# A nanobody against YcgR, side chain by side chain

Start with one aspartate on the flagellar brake protein YcgR from Thauera aminoaromatica. It sits in a loop, and three residues of our nanobody reach it with hydrogen bonds from their backbones. The structures and the effects on binding are all computational predictions, not experimental measurements.

Here is the target: MAELSTPSPASPAPLDGGRGDELEKFTLRGARQILQLLQDLITHRGLITAHTGGGHSFMTAVLKVDEERGRVVLDPSPDPQANRRALAAPRLTCVTQLDGIRIQFPLVGLGEGQDKGRPALFAPLPAEMLRLQRREFYRLQVPLAHELSCLLKAEDLARKPVEVSARVIDIGAGGVAVVVPTGAAEFVIGGTLPACRLALPDGEPIELDLEVRNLNRQTQRNGTEQLRVGLRFAALPRAADTRIQRYIFKTERALNAKARGGL

And here is the starting nanobody: QVQLVESGGGMVQPGGSLRLSCAASGFTFRIWAMSWVRRAPGKGPEWVSYIAPFGGSKDYADSVKGRFTISRDNAKNTLYLQMNSLKPEDTALYYCARDIDLTDTGKFDIWGQGTQVTVSS

Structure prediction before any mutation:
Amino acid sequence: MAELSTPSPASPAPLDGGRGDELEKFTLRGARQILQLLQDLITHRGLITAHTGGGHSFMTAVLKVDEERGRVVLDPSPDPQANRRALAAPRLTCVTQLDGIRIQFPLVGLGEGQDKGRPALFAPLPAEMLRLQRREFYRLQVPLAHELSCLLKAEDLARKPVEVSARVIDIGAGGVAVVVPTGAAEFVIGGTLPACRLALPDGEPIELDLEVRNLNRQTQRNGTEQLRVGLRFAALPRAADTRIQRYIFKTERALNAKARGGL
Amino acid sequence: QVQLVESGGGMVQPGGSLRLSCAASGFTFRIWAMSWVRRAPGKGPEWVSYIAPFGGSKDYADSVKGRFTISRDNAKNTLYLQMNSLKPEDTALYYCARDIDLTDTGKFDIWGQGTQVTVSS
């Protein structure tokens, strides 16, 4: 029978709203665009992971779009408990991929019934659908051996300039996450750090402006406290973008080759 | 080599039961809806039953409702039809078919060879 307790490795967790302003330009809201994308999922038999909250999910598919009633029709789970969780959830967050494009959309008002005598789940058409190329959602976890760093031009508590060399822990098309010792500088969400320098292995550091998006205090295993700083690239030049994507691509290939060879 | 292979047919008396199996290979079984179709002597094809890719949606022809149960095991790439309370009218060659249209129009692109079910006194 279908495995409901083991998450699918092909369908990662939903993107959360903490990235909502960065994702708005990839969000479809037009009724025609939404209908076409749903029809593409039907035609290409896209496998959908439907998240019900609390870490629970089930696999489904869009069986049809009922345009006259403005509804999507979903394949219910063969597990009645999964169906009960879905019907009880305030929303269903659906995640899937189509030709390497990540698709995510909410369904609200989920109901149970029959479609021409066939058991089905129903929901109104989603008001929005997120459609992302891989580069737009992917973040590479930087191997420790690379010792990737970013020199941050920030301020201390007294608002005096300070330079902090921060270790880069992940990198993607839109930004980096770094770690610094707690107290090394003052960071303000929404604040801009001009003329920072990102050190990549393949040449001179990249000069770029960074915007602070999130701050999280972390305690390391040895009890040392550090600050995780999420940084967005402001106005990234094309040449810098190309170098970053090349680094991600090469590192990814190297990690995949190591994983295959380590088998 | 996309392939569907039916098995489990045979001769049975009225009121008896049979369980048909269909082994699928050469394609990703779990993303396809599947159907059973039968062809009685001297008649055209008759749709019997449908099951959606994850098995939560099932459907049956009126002539078999309450007597037949469709199921699938996606881990084993196998489709089943449990047939109970068999009648002479159920005598037919039974095929499993890959359903390419998720509507109720019944478009199939791949068929098995069929397995014979004969119900007689």

We number each chain sequentially, without an antibody scheme, which makes that aspartate the target's D75. Its partners are F54, G56 and S57 in the binder's CDR2 loop. Two target arginines also take part: R118 meets Y50 and D59 of CDR2, while R45 meets I31 and W32 of CDR1 and the backbone of I100 in CDR3.

## CDR2 and CDR1, around the arginines

Our first step, K58L in CDR2, is expected to help binding, so we keep it. The lysine only grazes the target's R118 and P119, and the leucine grazes those two and G117. Such light contacts explain little, though removing a positive charge near an arginine may ease some repulsion.

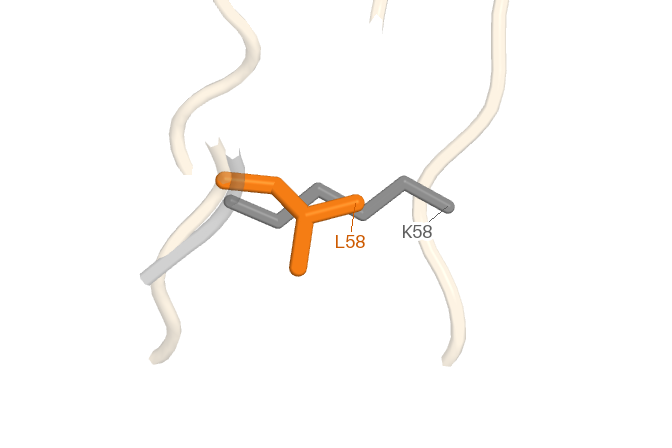
K58L is shown with the old side chain gray and the new one orange; target residues, blue in close-ups, are too distant to be drawn here. Each close-up shows one of several predicted models, with close polar atoms joined by dashes; only those that persist from model to model count as bonds in the text.

Next comes W32E+R98V, which is expected to hurt and is dropped. In CDR1, the tryptophan lying against the target's R45 gives way to a glutamate that forms a salt bridge with it. CDR3 position 98 has no lasting target contact either way, and some packing shifts elsewhere. Perhaps an exposed charge pair is worth less than an aromatic face, or perhaps the binder's R98 supports its own loop. We cannot separate the two.

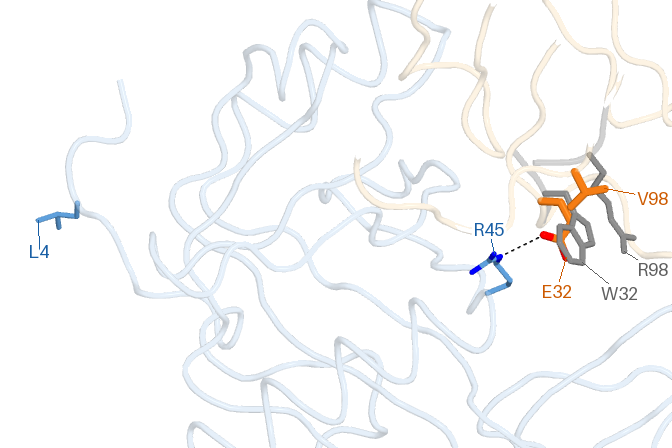
W32E+R98V is shown with the target's L4 and R45.

## The CDR2 turn beside D75

With T28S+F54S, the prediction is that binding is badly hurt, and we keep neither mutation. The binder's F54 rests against the target's L47, M59, T60 and A61, while T28 in CDR1 makes no consistent contact. The variant cannot be placed reliably on the target, so we have no new contacts to read. Losing nonpolar cover at position 54 is a plausible cause, but it is not tested alone.

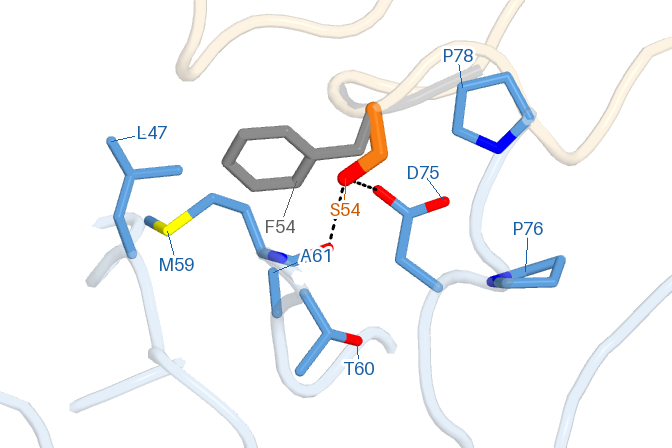
F54S appears among the target's L47, M59, T60, A61 and D75.

Now take F27A+F54V. This pair is expected to help, and it joins K58L in the best design so far. Valine retains the backbone hydrogen bond to the target's D75 and the contacts with M59 and T60, trading L47 and A61 for packing against D75 itself. CDR1 position 27 has no steady hold on the target before or after. Either mutation could carry the gain, but position 54 can evidently do without a ring.

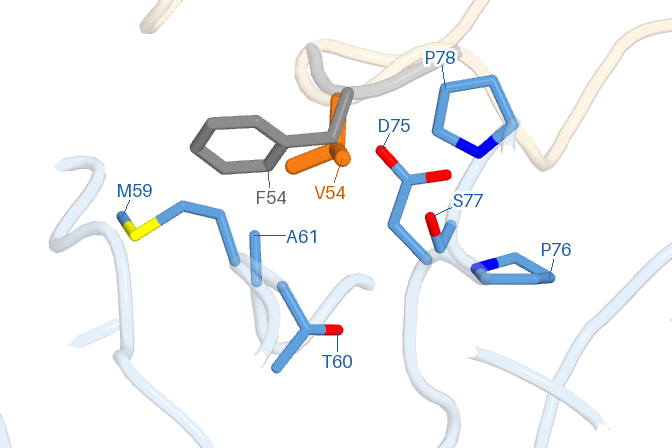
F54V appears with target residues including M59, T60 and D75.

## CDR3 and CDR1, along L63 and R45

T103D, in CDR3, is expected to make little difference, so threonine stays. It brushes the target's R118, whereas aspartate brushes L63 and K64 without forming a salt bridge. Elsewhere, the binder's R30 gains hydrogen bonds near the target's N-terminus, and its I31 loses contact with the target's R45.

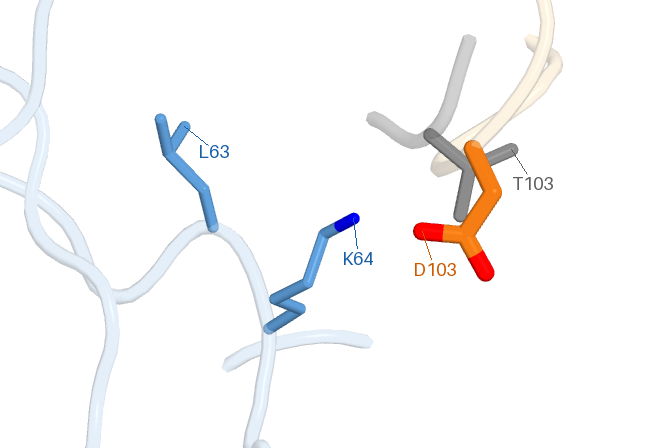
T103D is drawn beside the target's L63 and K64.

Back in CDR1, we expect W32Y neither to help nor to hurt, and we leave it aside. Tyrosine lies against the target's R45 as tryptophan does, suggesting that either ring can serve. New hydrogen bonds from the binder's R30 and T105, to the target's S8 and R118 respectively, bring no evident advantage.

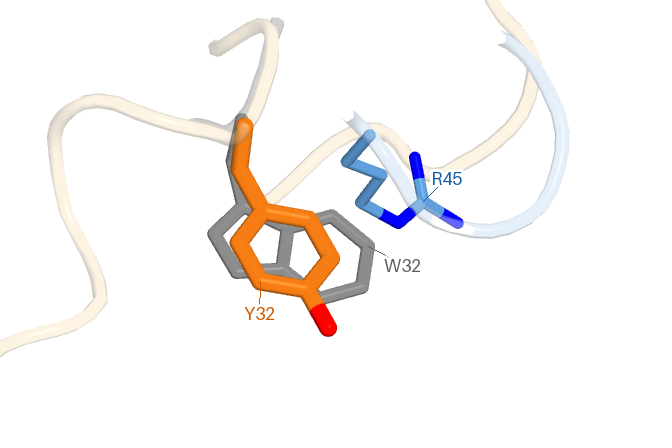
W32Y is drawn beside the target's R45.

The next step is L102W in CDR3, expected to help and carried forward. Leucine only skims the target's I42, R45, V62 and L63. Tryptophan settles against R45, L47, A61, V62 and L63, and the binder's A52 now meets L63 as well. The likely reason is reach: the broad indole covers a largely nonpolar patch that leucine leaves mostly open, and it offers the arginine a flat face.

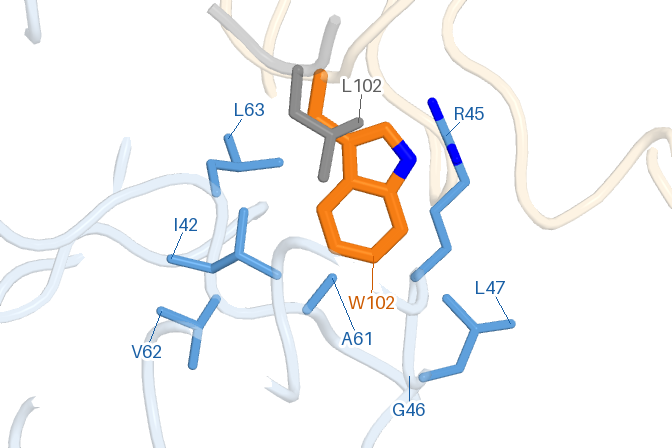
L102W is shown with the target's I42, R45, G46, L47, A61, V62 and L63.

## CDR3, between K64 and R118

What about D104W, two positions along? It is expected to hurt a great deal, so aspartate remains. The aspartate lies against the target's R118, and tryptophan touches both R118 and K116. But the binder's W102 loses the target's L47 and A61, while CDR1 picks up contacts with the target's E3. The added bulk may pull CDR3 out of position, and losing a negative charge beside two basic residues may also cost something.

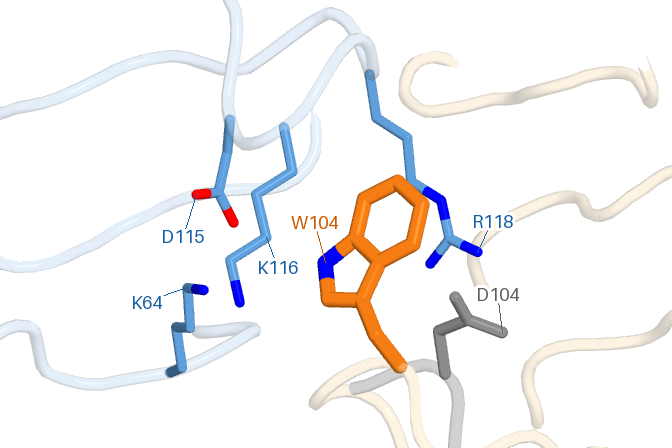
D104W is shown with the target's K64, D115, K116 and R118.

For T103F, predicted binding is about level, and we do not keep it. In the best design so far, threonine just reaches the target's L63, K64 and R118. Phenylalanine leans on K64 and K116, and the binder's W102 adds the target's I42 and G46. This extra packing seems not to be enough.

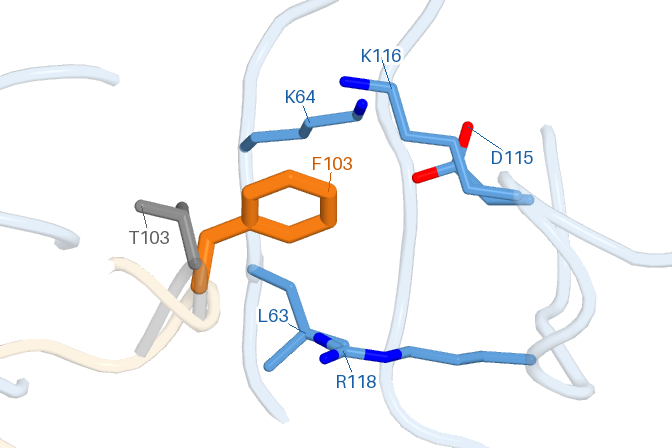
T103F appears with the target's L63, K64, D115, K116 and R118.

T103W is expected to leave binding much as it is, and it too is set aside. The indole spreads over the target's L63, K64, V73, D115 and R118, and the residue's backbone hydrogen-bonds to R118. The binder's D104 also gains a salt bridge with the target's K116. These contacts do not explain the flat result.

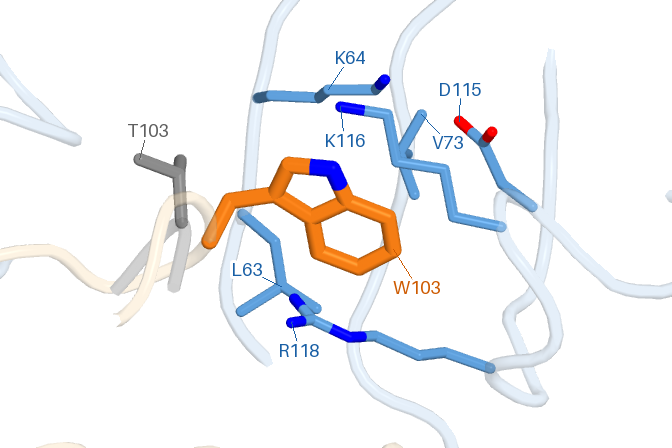
T103W appears with the target's L63, K64, V73, D115, K116 and R118.

Then we have T103Y, which is expected to help slightly and enters the best design so far. Where threonine hardly engages, tyrosine lies against the target's L63, K64, D115, K116 and R118, and hydrogen-bonds to both the side chain and backbone of D115. The backbone bond to R118 and the salt bridge from the binder's D104 appear here too, but tryptophan has those without benefit. The small edge may therefore come from the hydroxyl's bonds to D115, which no other residue tried here makes.

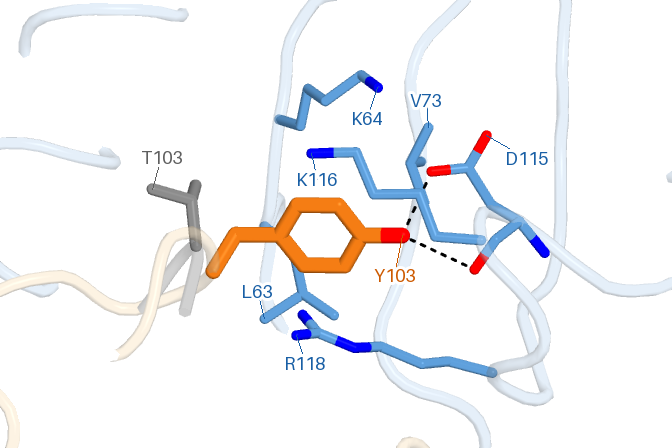
T103Y is drawn among the target's L63, K64, V73, D115, K116 and R118.

## The flanks of CDR3

I100E is expected to be neutral, so isoleucine stays. Both residues hydrogen-bond to the target's R45 through their backbone, and glutamate forms no salt bridge with it. An opposite charge nearby does not guarantee a pairing.

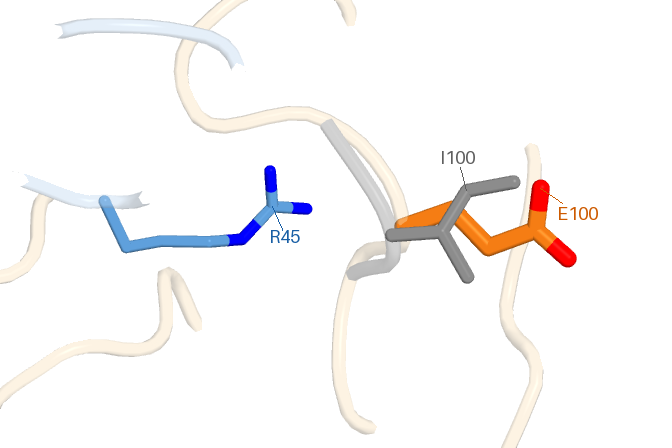
I100E is shown beside the target's R45.

From T105Q we expect no real change, and the mutation is not retained. A glancing contact with the target's R118 becomes one with K116. The binder's W102 gains a hydrogen bond to the backbone of the target's V62 but loses L47, and the binder's A52 loses the target's L63 and D75. These shifts may roughly cancel.

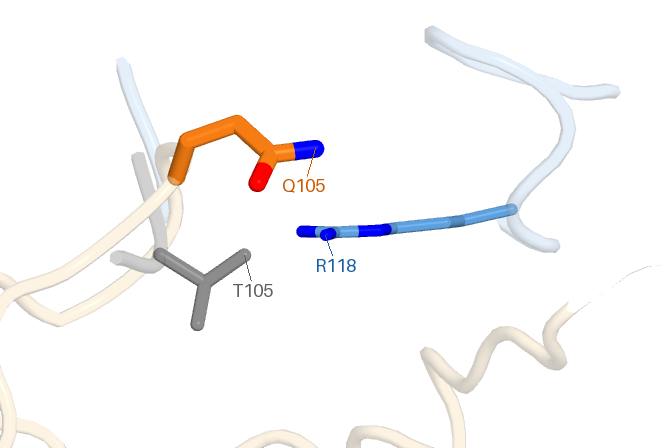
T105Q is shown beside the target's R118.

With I100Q, the expectation is neither help nor harm, and isoleucine again stays. The backbone bond to the target's R45 persists, which may be why all three side chains fare alike. Meanwhile, the binder's R30 meets the target's P7 and S8, and its A52 leaves the target's D75.

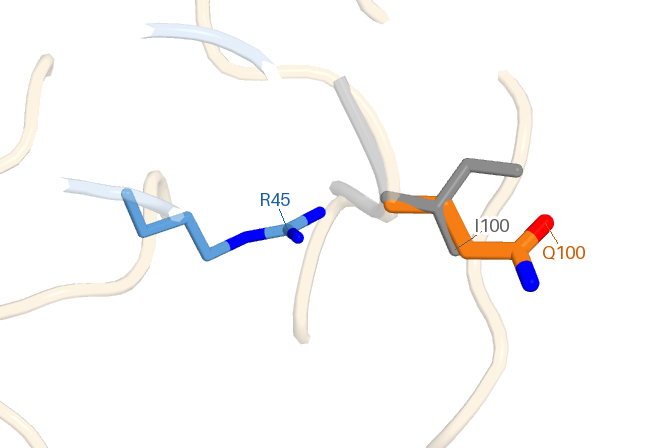
I100Q is drawn with the target's R45.

## The whole interface

The best design overall carries F27A+F54V+K58L+L102W+T103Y. It is predicted to bind far better than the starting nanobody, and its interface is modelled with confidence.

Here is its sequence: QVQLVESGGGMVQPGGSLRLSCAASGATFRIWAMSWVRRAPGKGPEWVSYIAPVGGSLDYADSVKGRFTISRDNAKNTLYLQMNSLKPEDTALYYCARDIDWYDTGKFDIWGQGTQVTVSS

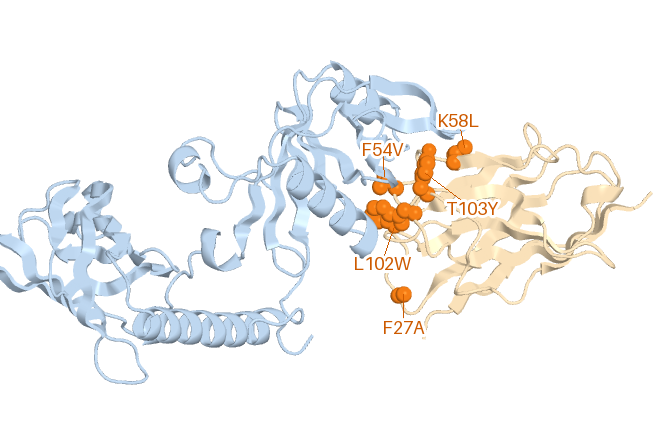
The whole complex has the target in pale blue and the binder in pale orange, with side chains that differ from the start as orange spheres.

So what does YcgR want? The predictions favor a CDR2 whose backbone, from positions 54 to 57, holds the target's D75. They favor a nonpolar residue at 54, with valine doing best in company with alanine at 27, and leucine over lysine at 58. An aromatic ring at binder position 32 suits the target's R45, while the binder's Y50 and D59, never varied here, meet R118.

In CDR3, they favor tryptophan at 102 on the nonpolar patch and, more mildly, tyrosine at 103 reaching the target's D115. Positions 100 and 105 tolerate the substitutions tried. The predictions argue against replacing aspartate at 104 with bulky tryptophan, and against the pairs T28S+F54S and W32E+R98V.